# Designing a minibinder against a cupin domain

The target is a cupin type-2 domain-containing protein.

Target sequence: MEQERRRIRMPNKEVFPKGSQAVANFTGAAFVNMLVPDGSGTYNCQVYDVIFEPGCRNDWHSHPGGQILLCTDGIGYYQEKDQPARRLQRGDVVEIPPQVEHWHGAAPDSSFTHIGISPNTRKGGATWLLPVTDEEYQQATGGNNHV

Starting minibinder: MKDIRNYTPAERETFRRVMIRLQEIYREHGASPEGLQAMREALQEFVDAGELEDEEQAEFYLRRFLRNADQPT

Predicted complex (target, then binder):
């Protein structure tokens, strides 16, 4: 509605409003909008929208209850520990099993947006590990290996 | 304190093991007085084993852990 009156600005706005900038656990700028915070504990599941600026990625981490990514815009990368990175684009779905160490984020030359789902939240929050180094990131995103 | 981005492979593995152990304790106790004591005791075991340099590094790791805990992904 209001978007049509503002078409000269940027008519292809993200599906959800940009959230707050993450204050920890990211290299670069990312914005998190907690869509379903589940404060009442009704669902045992959190749902959030994350926008990564180009080059931005989260730290290595795992989820005791697993995680699901629904990629909605831009180009991203996902990498499990000791595995090659997987390039992500709009429409891709990533199912991350419990306790699998991984990271994800934007490509160097594109923003990346995904909905995240943290199921089984009674098992606890994420285990945050090391930042993804520039070398690790470059190997994952700038390699000559395509699949 | 050394920049985490310049850690050797051994330092990275120690950091990883520490964060996993602290998260296990945090899951059970949070940042309650009992939780904080248990986390400091676990960190002292790493110091005693020579995997952390001293109690100052252990406290630095604890503060980093607590700052990052409960942050969304």
């Amino acid at each position: 509605m209001e978007q049509e009156r503002r078409r000269i600005r940027m008519p292809n706005k993200e599906v959800f409003p940009k959230g707050s900038q993450a204050v920890a656990n990211f290299t670069g700028a990312a914005f998190v909008n907690m869509l379903v915070p589940d404060g009442s504990g009704t669902y045992n599941c959190q749902v959030y929208d994350v926008i990564f600026e180009p080059g931005c990625r989260n730290d290595w981490h795992s989820h005791p209850g697993g995680q699901i990514l629904l990629c909605t815009d831009g180009i991203g990368y996902y990498q499990e520990k000791d595995q090659p990175a997987r390039r992500l684009q709009r429409g891709d779905v990533v199912e991350i099993p419990p306790q699998v160490e991984h990271w994800h984020g934007a490509a160097p030359d594109s923003s990346f947006t995904h909905i995240g789902i943290s199921p089984n939240t009674r098992k606890g929050g994420a285990t945050w590990l090391l930042p993804v180094t520039d070398e690790e990131y470059q190997q994952a995103t700038g390699g000559n290996n395509h699949v | 304190m050394k920049d985490i981005r310049n850690y050797t492979p051994a330092e990275r593995e120690t950091f990883r093991r520490v964060m996993i152990r602290l998260q296990e304790i945090y899951r059970e106790h949070g940042a309650s007085p009992e939780g904080l004591q248990a986390m400091r005791e676990a960190l002292q075991e790493f110091v005693d084993a020579g995997e952390l340099e001293d109690e100052e590094q252990a406290e630095f790791y604890l503060r980093r852990f607590l700052r990052n805990a409960d942050q969304p992904t």

Every structure and binding outcome here is computed, with nothing measured in the laboratory.

## Binder helix 1 and the target's L129–L130 stretch

Step 1 is R12W/E13Y/R64I. Binder R12 lies against target L130 and forms a salt bridge with E136, while binder E13 grazes target K81 and binder R64 grazes target D59 and P131. Once these swaps are made, the predicted interaction is severely undermined. No reliable bound arrangement emerges, so the starting sequence remains the working design. Replacing R12's charge with a bulky ring is a plausible cause, though the swaps cannot be separated.

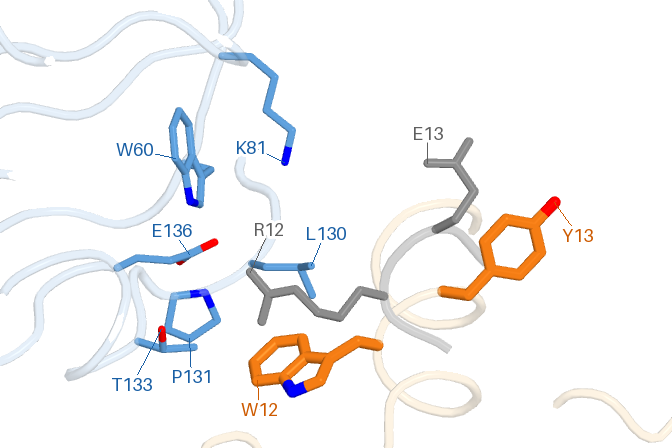
R12W and E13Y near target K81, L130 and E136, with old side chains gray, new ones orange and target residues blue. The close-ups each come from a single predicted structure, whose polar contacts are dashed; the description keeps to bonds found in a majority of the models.

Step 2 is I4V/F15Y/N68R. Binder I4 rests on target L130 and P131, binder F15 covers target L129 and L130, and binder N68 hydrogen-bonds to target N25. Assessed in the model, this variant binds more strongly and becomes the working design. V4 and Y15 keep the old contacts. R68 holds N25 and also reaches target W128, D59 and the L129 backbone, while binder Q71 meets target A24. Arginine's length and charge probably help, although nothing isolates them.

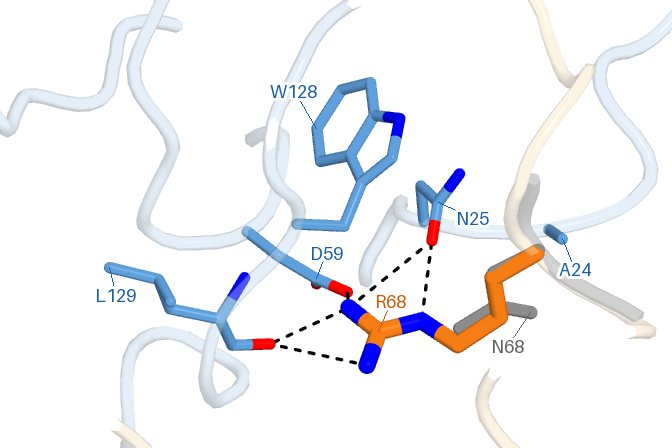
N68R with target N25, D59, W128 and L129.

Step 3 is R16K/R27H. Binder R16 pairs with target E101 and touches L129, near the like-charged K81. Binder R27 contacts target K123 and G124, hydrogen-bonding to the K123 backbone. The computed call is flat binding, and neither swap is kept. K16 retains the salt bridge, and H27 bonds to the backbone of target R122 instead, so each apparently does a similar job.

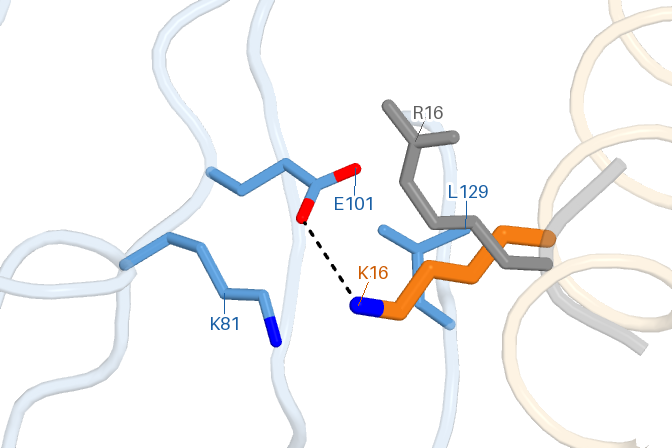
R16K with target K81, E101 and L129.

Step 4, R12W/R16K, changes the binder arginines paired with target E136 and E101. The expectation is that it weakens binding greatly, and it is discarded. Again the model cannot place the binder with confidence. Since R16K was tolerated in step 3, suspicion falls on W12, which cannot form a salt bridge and may not fit.

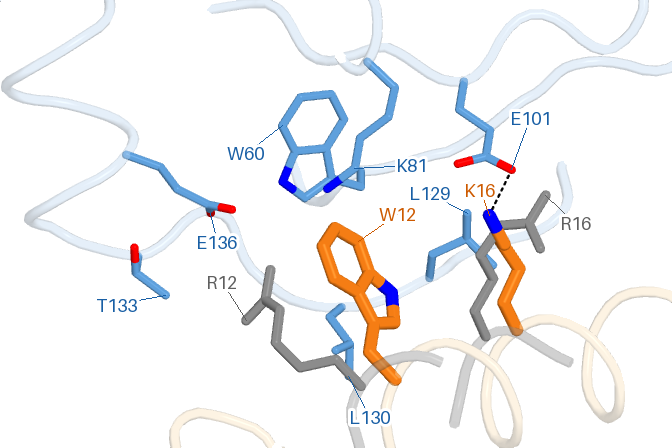
R12W and R16K with target E101, L129, L130 and E136.

## Around the target's W128 and N25

Step 5 is M19A/A69V. Binder M19 only brushes target T127, W128 and L129, and binder A69 has no lasting contact. Under these swaps, predicted affinity moves upward, and both join the working design. A19 still brushes the same residues, and V69 skims target A126 and W128. Binder R12 gains a hydrogen bond to the target's P131 backbone, but binder R68 loses target D59, W128 and a hydrogen bond to N25. These contacts do not readily explain the gain.

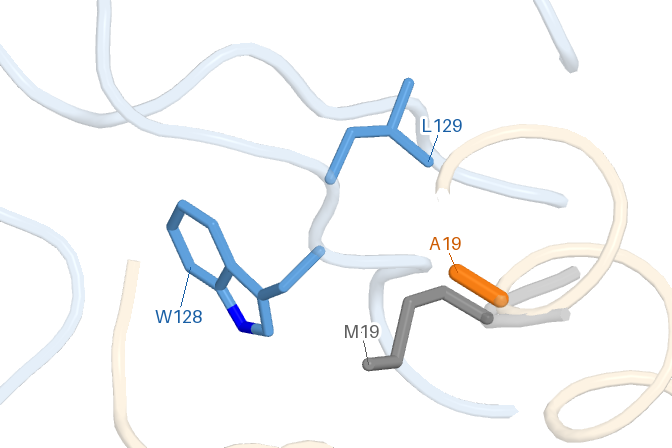
M19A with target W128 and L129.

Step 6 is R27Q/V69F. Binder R27 now touches target P64 and bonds to the K123 backbone, while binder V69 skims target A126 and W128. What this produces is much weaker modelled binding, so it is dropped. Q27 keeps the backbone bond, F69 finds no stable partner, and binder Q71 leaves target A24. The large ring may displace the binder's tail.

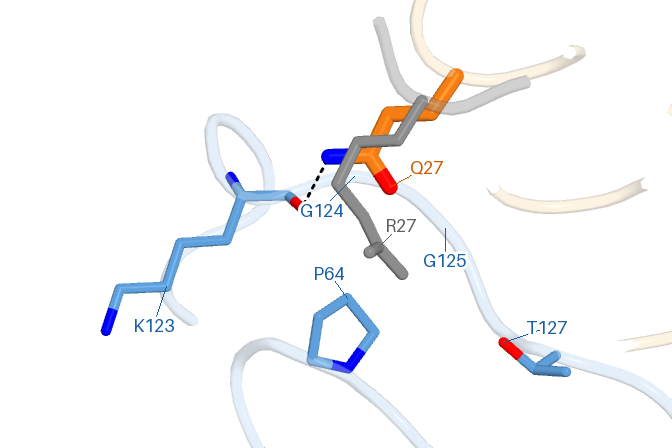
R27Q with target P64, K123 and G124.

Step 7 is R16K/R68Q. Binder R16 contacts target E101 and L129, and binder R68 lies against target N25, held by a backbone hydrogen bond. With both swaps made, the computed interaction is undermined, and the working design stands. K16 keeps its salt bridge and Q68 adds contacts with target N25, W128 and L129, though binder Q71 loses target A24. The contacts give no clear reason, but lysine's earlier tolerance points tentatively to position 68.

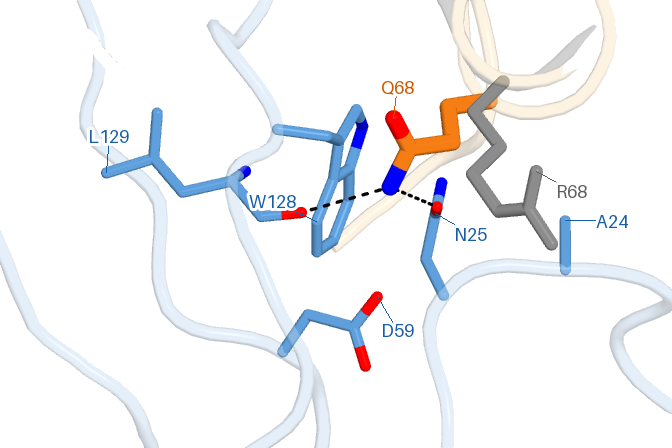
R68Q with target N25, D59, W128 and L129.

Step 8 is R5Y/R68Y. Binder R5 grazes target T133 and D134, and binder R68 sits against target N25. This variant's predicted binding is far weaker than the working design's, and it is set aside. Y5 hydrogen-bonds to target T27 and touches P131. Y68 lies against target A24 and N25 but lacks the backbone hydrogen bond, suggesting that the ring shifts this end of helix 3.

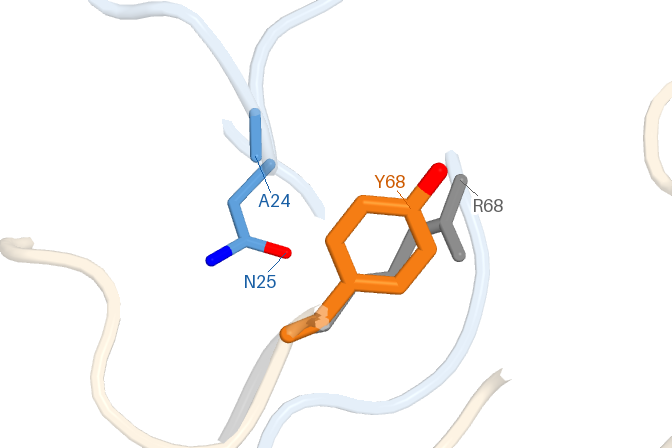
R68Y with target A24 and N25.

## The target's L130 patch and the binder's tail

Step 9 is R5M/R12Q/R64L. Binder R12 engages target L130, E136 and the P131 backbone. Binder R5 lightly contacts target T133 and D134, as binder R64 does target L130 and P131. Here the prediction is that binding is down, and nothing is carried forward. M5 meets target T133, L64 has no regular partner, and Q12 retains only target L130. Losing R12's polar contacts probably matters, even though binder R68 regains target D59.

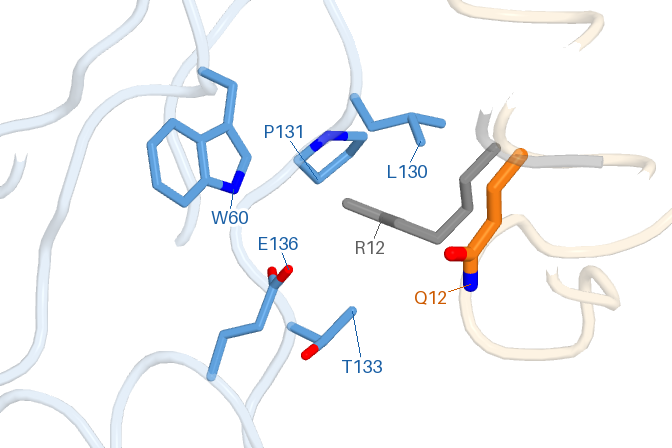
R12Q with target L130, P131 and E136.

Step 10 is Y15F/R68N/T73I. Binder Y15 covers target L129 and L130, binder R68 holds target N25, and binder T73 hydrogen-bonds to target Y48 while touching H63 and W128. The model's guess is that these swaps weaken binding, so they are left behind. F15 and N68 keep the same partners, while I73 moves against target F26, V32 and Y48 without a hydrogen bond. Either that lost bond or the partial reversal of step 2 could be responsible.

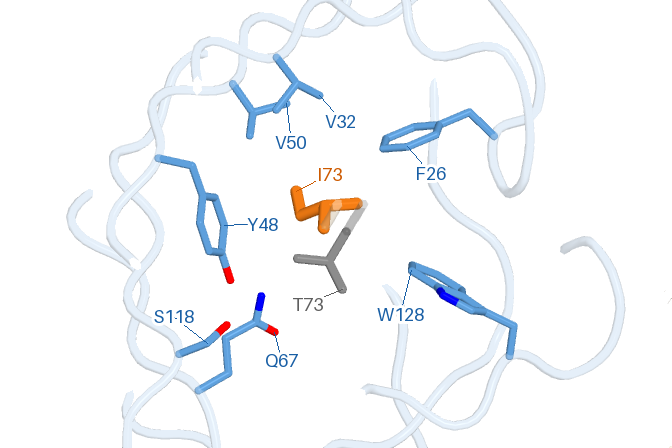
T73I with target F26, V32, Y48 and Q67.

Step 11 is R12Q/R16Y/R64H. Binder R12 and R16 form salt bridges with target E136 and E101, and binder R64 brushes target L130 and P131. Under these swaps, computed affinity moves downward, and the working design is retained. Q12 keeps only target L130, Y16 offers target E101 a neutral hydrogen bond, and H64 makes no lasting contact. Binder V4 also slips off target L130. The acidic partners seem to prefer positive side chains.

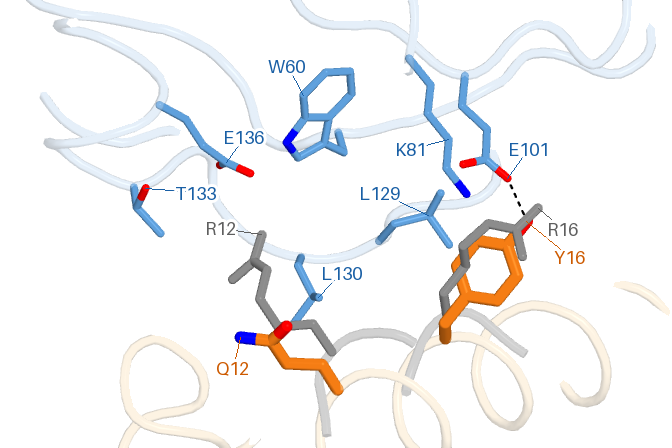
R16Y and R12Q with target E101, L129, L130 and E136.

Step 12 is R64Y/R67A. Binder R64 only skims target L130 and P131, and binder R67 has no consistent partner. The pair produces tighter predicted binding and enters the working design. Y64 settles against target L130, A67 grazes target A24, and binder R68 recovers its fuller contacts with target N25, D59 and W128. Tyrosine may cover the leucine in a way that L64 and H64 did not, though A67 could also contribute.

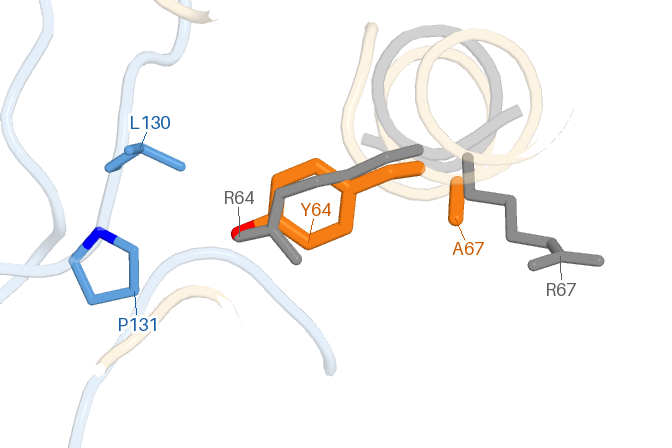
R64Y and R67A, shown with target L130 and P131.

Step 13 is R12N/Y15M/P72A. Binder R12 engages target L130, P131 and E136, binder Y15 spans target L129 and L130, and binder P72 rests on target V32. Once these are swapped, the modelled interaction is badly undermined, and the variant is dropped. N12 and M15 keep only target L130, and A72 merely brushes V32 and its surroundings. Binder Y64 also loses target L130, and binder T73 its bond to target Y48. The damage is probably cumulative.

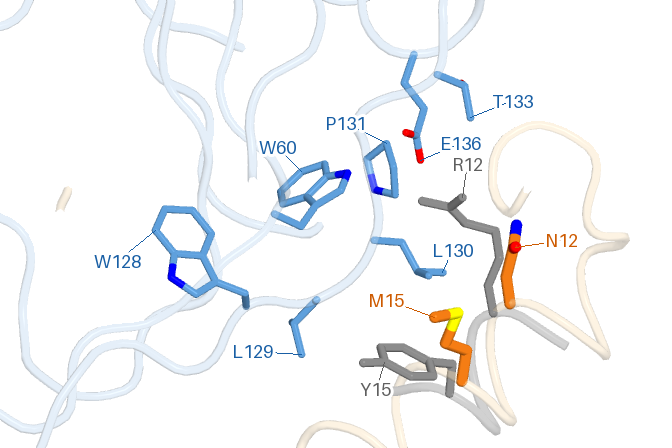
R12N and Y15M with target L129, L130, P131 and E136.

## The target's K123 and A24 loops

Step 14 is R27D/E55P/R68N. Binder R27 bonds to the target's K123 backbone, binder E55 has no regular contact, and binder R68 engages target N25, D59, W128 and L129. This variant's binding is assessed as weaker in the model, and it is not kept. D27 shifts to target G124 and the G125 backbone, P55 remains unengaged, and N68 keeps only target N25. The shorter reach at 68 is a likely cause, though proline may also disturb helix 3.

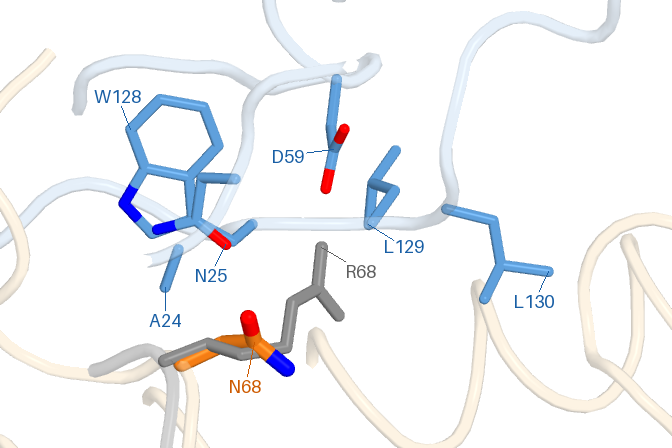
R68N with target N25, D59, W128 and L129.

Step 15 is R27D/R63E/A67F. Binder R27 contacts target K123, binder R63 has no steady partner, and binder A67 grazes target A24. The call is that predicted binding stays flat, leaving the working design in place. D27 again finds target G124 and G125, E63 stays unengaged, and F67 leans on target A24. Position 27 seems to tolerate charge reversal, perhaps because its hydrogen bonds go to backbone atoms.

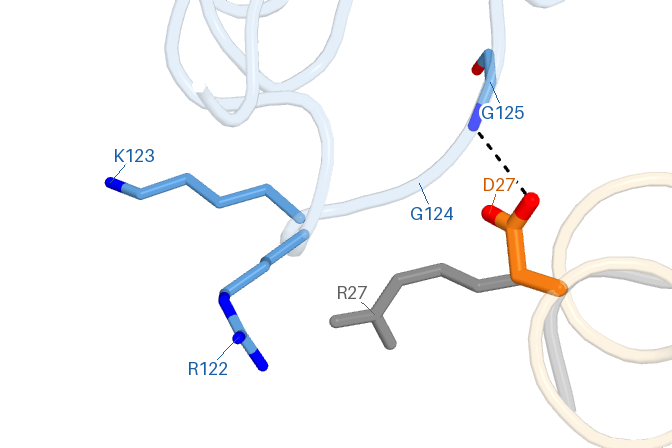
R27D with target K123, G124 and G125.

Step 16 is R27Q/Q71L. Binder R27 holds the target's K123 backbone, and binder Q71 touches target A24. The expectation is unchanged binding, and neither swap is adopted. Q27 bonds to the target's R122 backbone, and L71 touches target V23 as well as A24, without evident benefit. Tolerance of Q27 here suggests that F69 drove the loss in step 6.

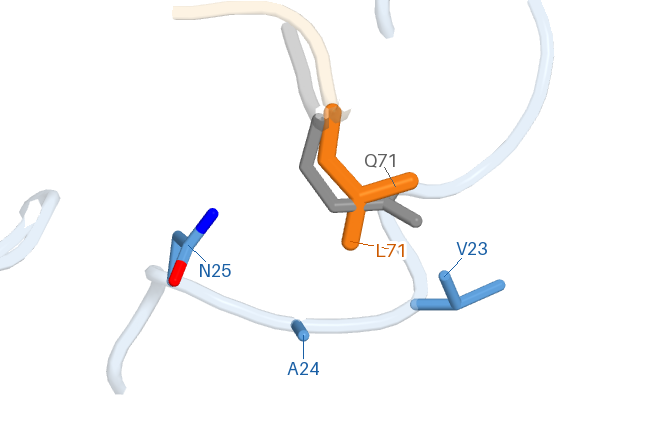
Q71L with target V23, A24 and N25.

## What this target wants

The best design comes from step 12. It carries I4V/F15Y/M19A/R64Y/R67A/N68R/A69V and is predicted to bind far better than the start, with a confidently modelled interface.

Final sequence: MKDVRNYTPAERETYRRVAIRLQEIYREHGASPEGLQAMREALQEFVDAGELEDEEQAEFYLRYFLARVDQPT

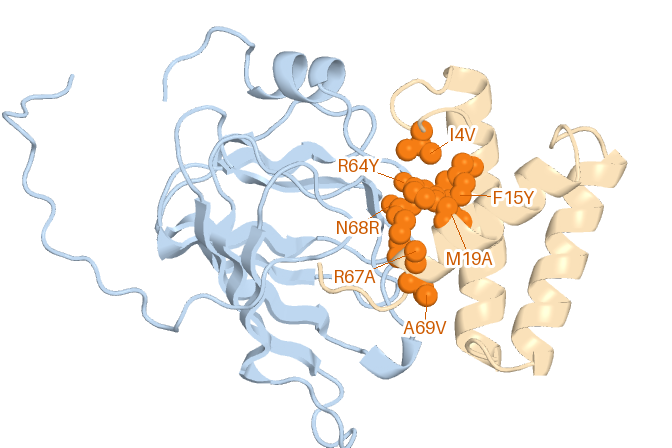
The final complex, with the target pale blue, the binder pale orange and side chains changed from the start as orange spheres.

The predictions favor nonpolar and aromatic cover over target L129, L130 and P131, supplied by binder V4, Y15 and Y64. Around that patch they favor long, positive side chains: binder R12 for target E136, binder R16 or lysine for target E101, and binder R68 for target D59, N25 and W128. In the tail, they favor keeping binder P72 against target V32 and the polar binder T73 beside target Y48 and Q67. Small residues appear to suit binder positions 19 and 69, while 27, 67 and 71 seem more permissive.

They argue against replacing binder R12, especially with tryptophan, against neutral residues at 68, and against a large ring at 69. Because swaps always came in groups, each of these preferences remains an inference.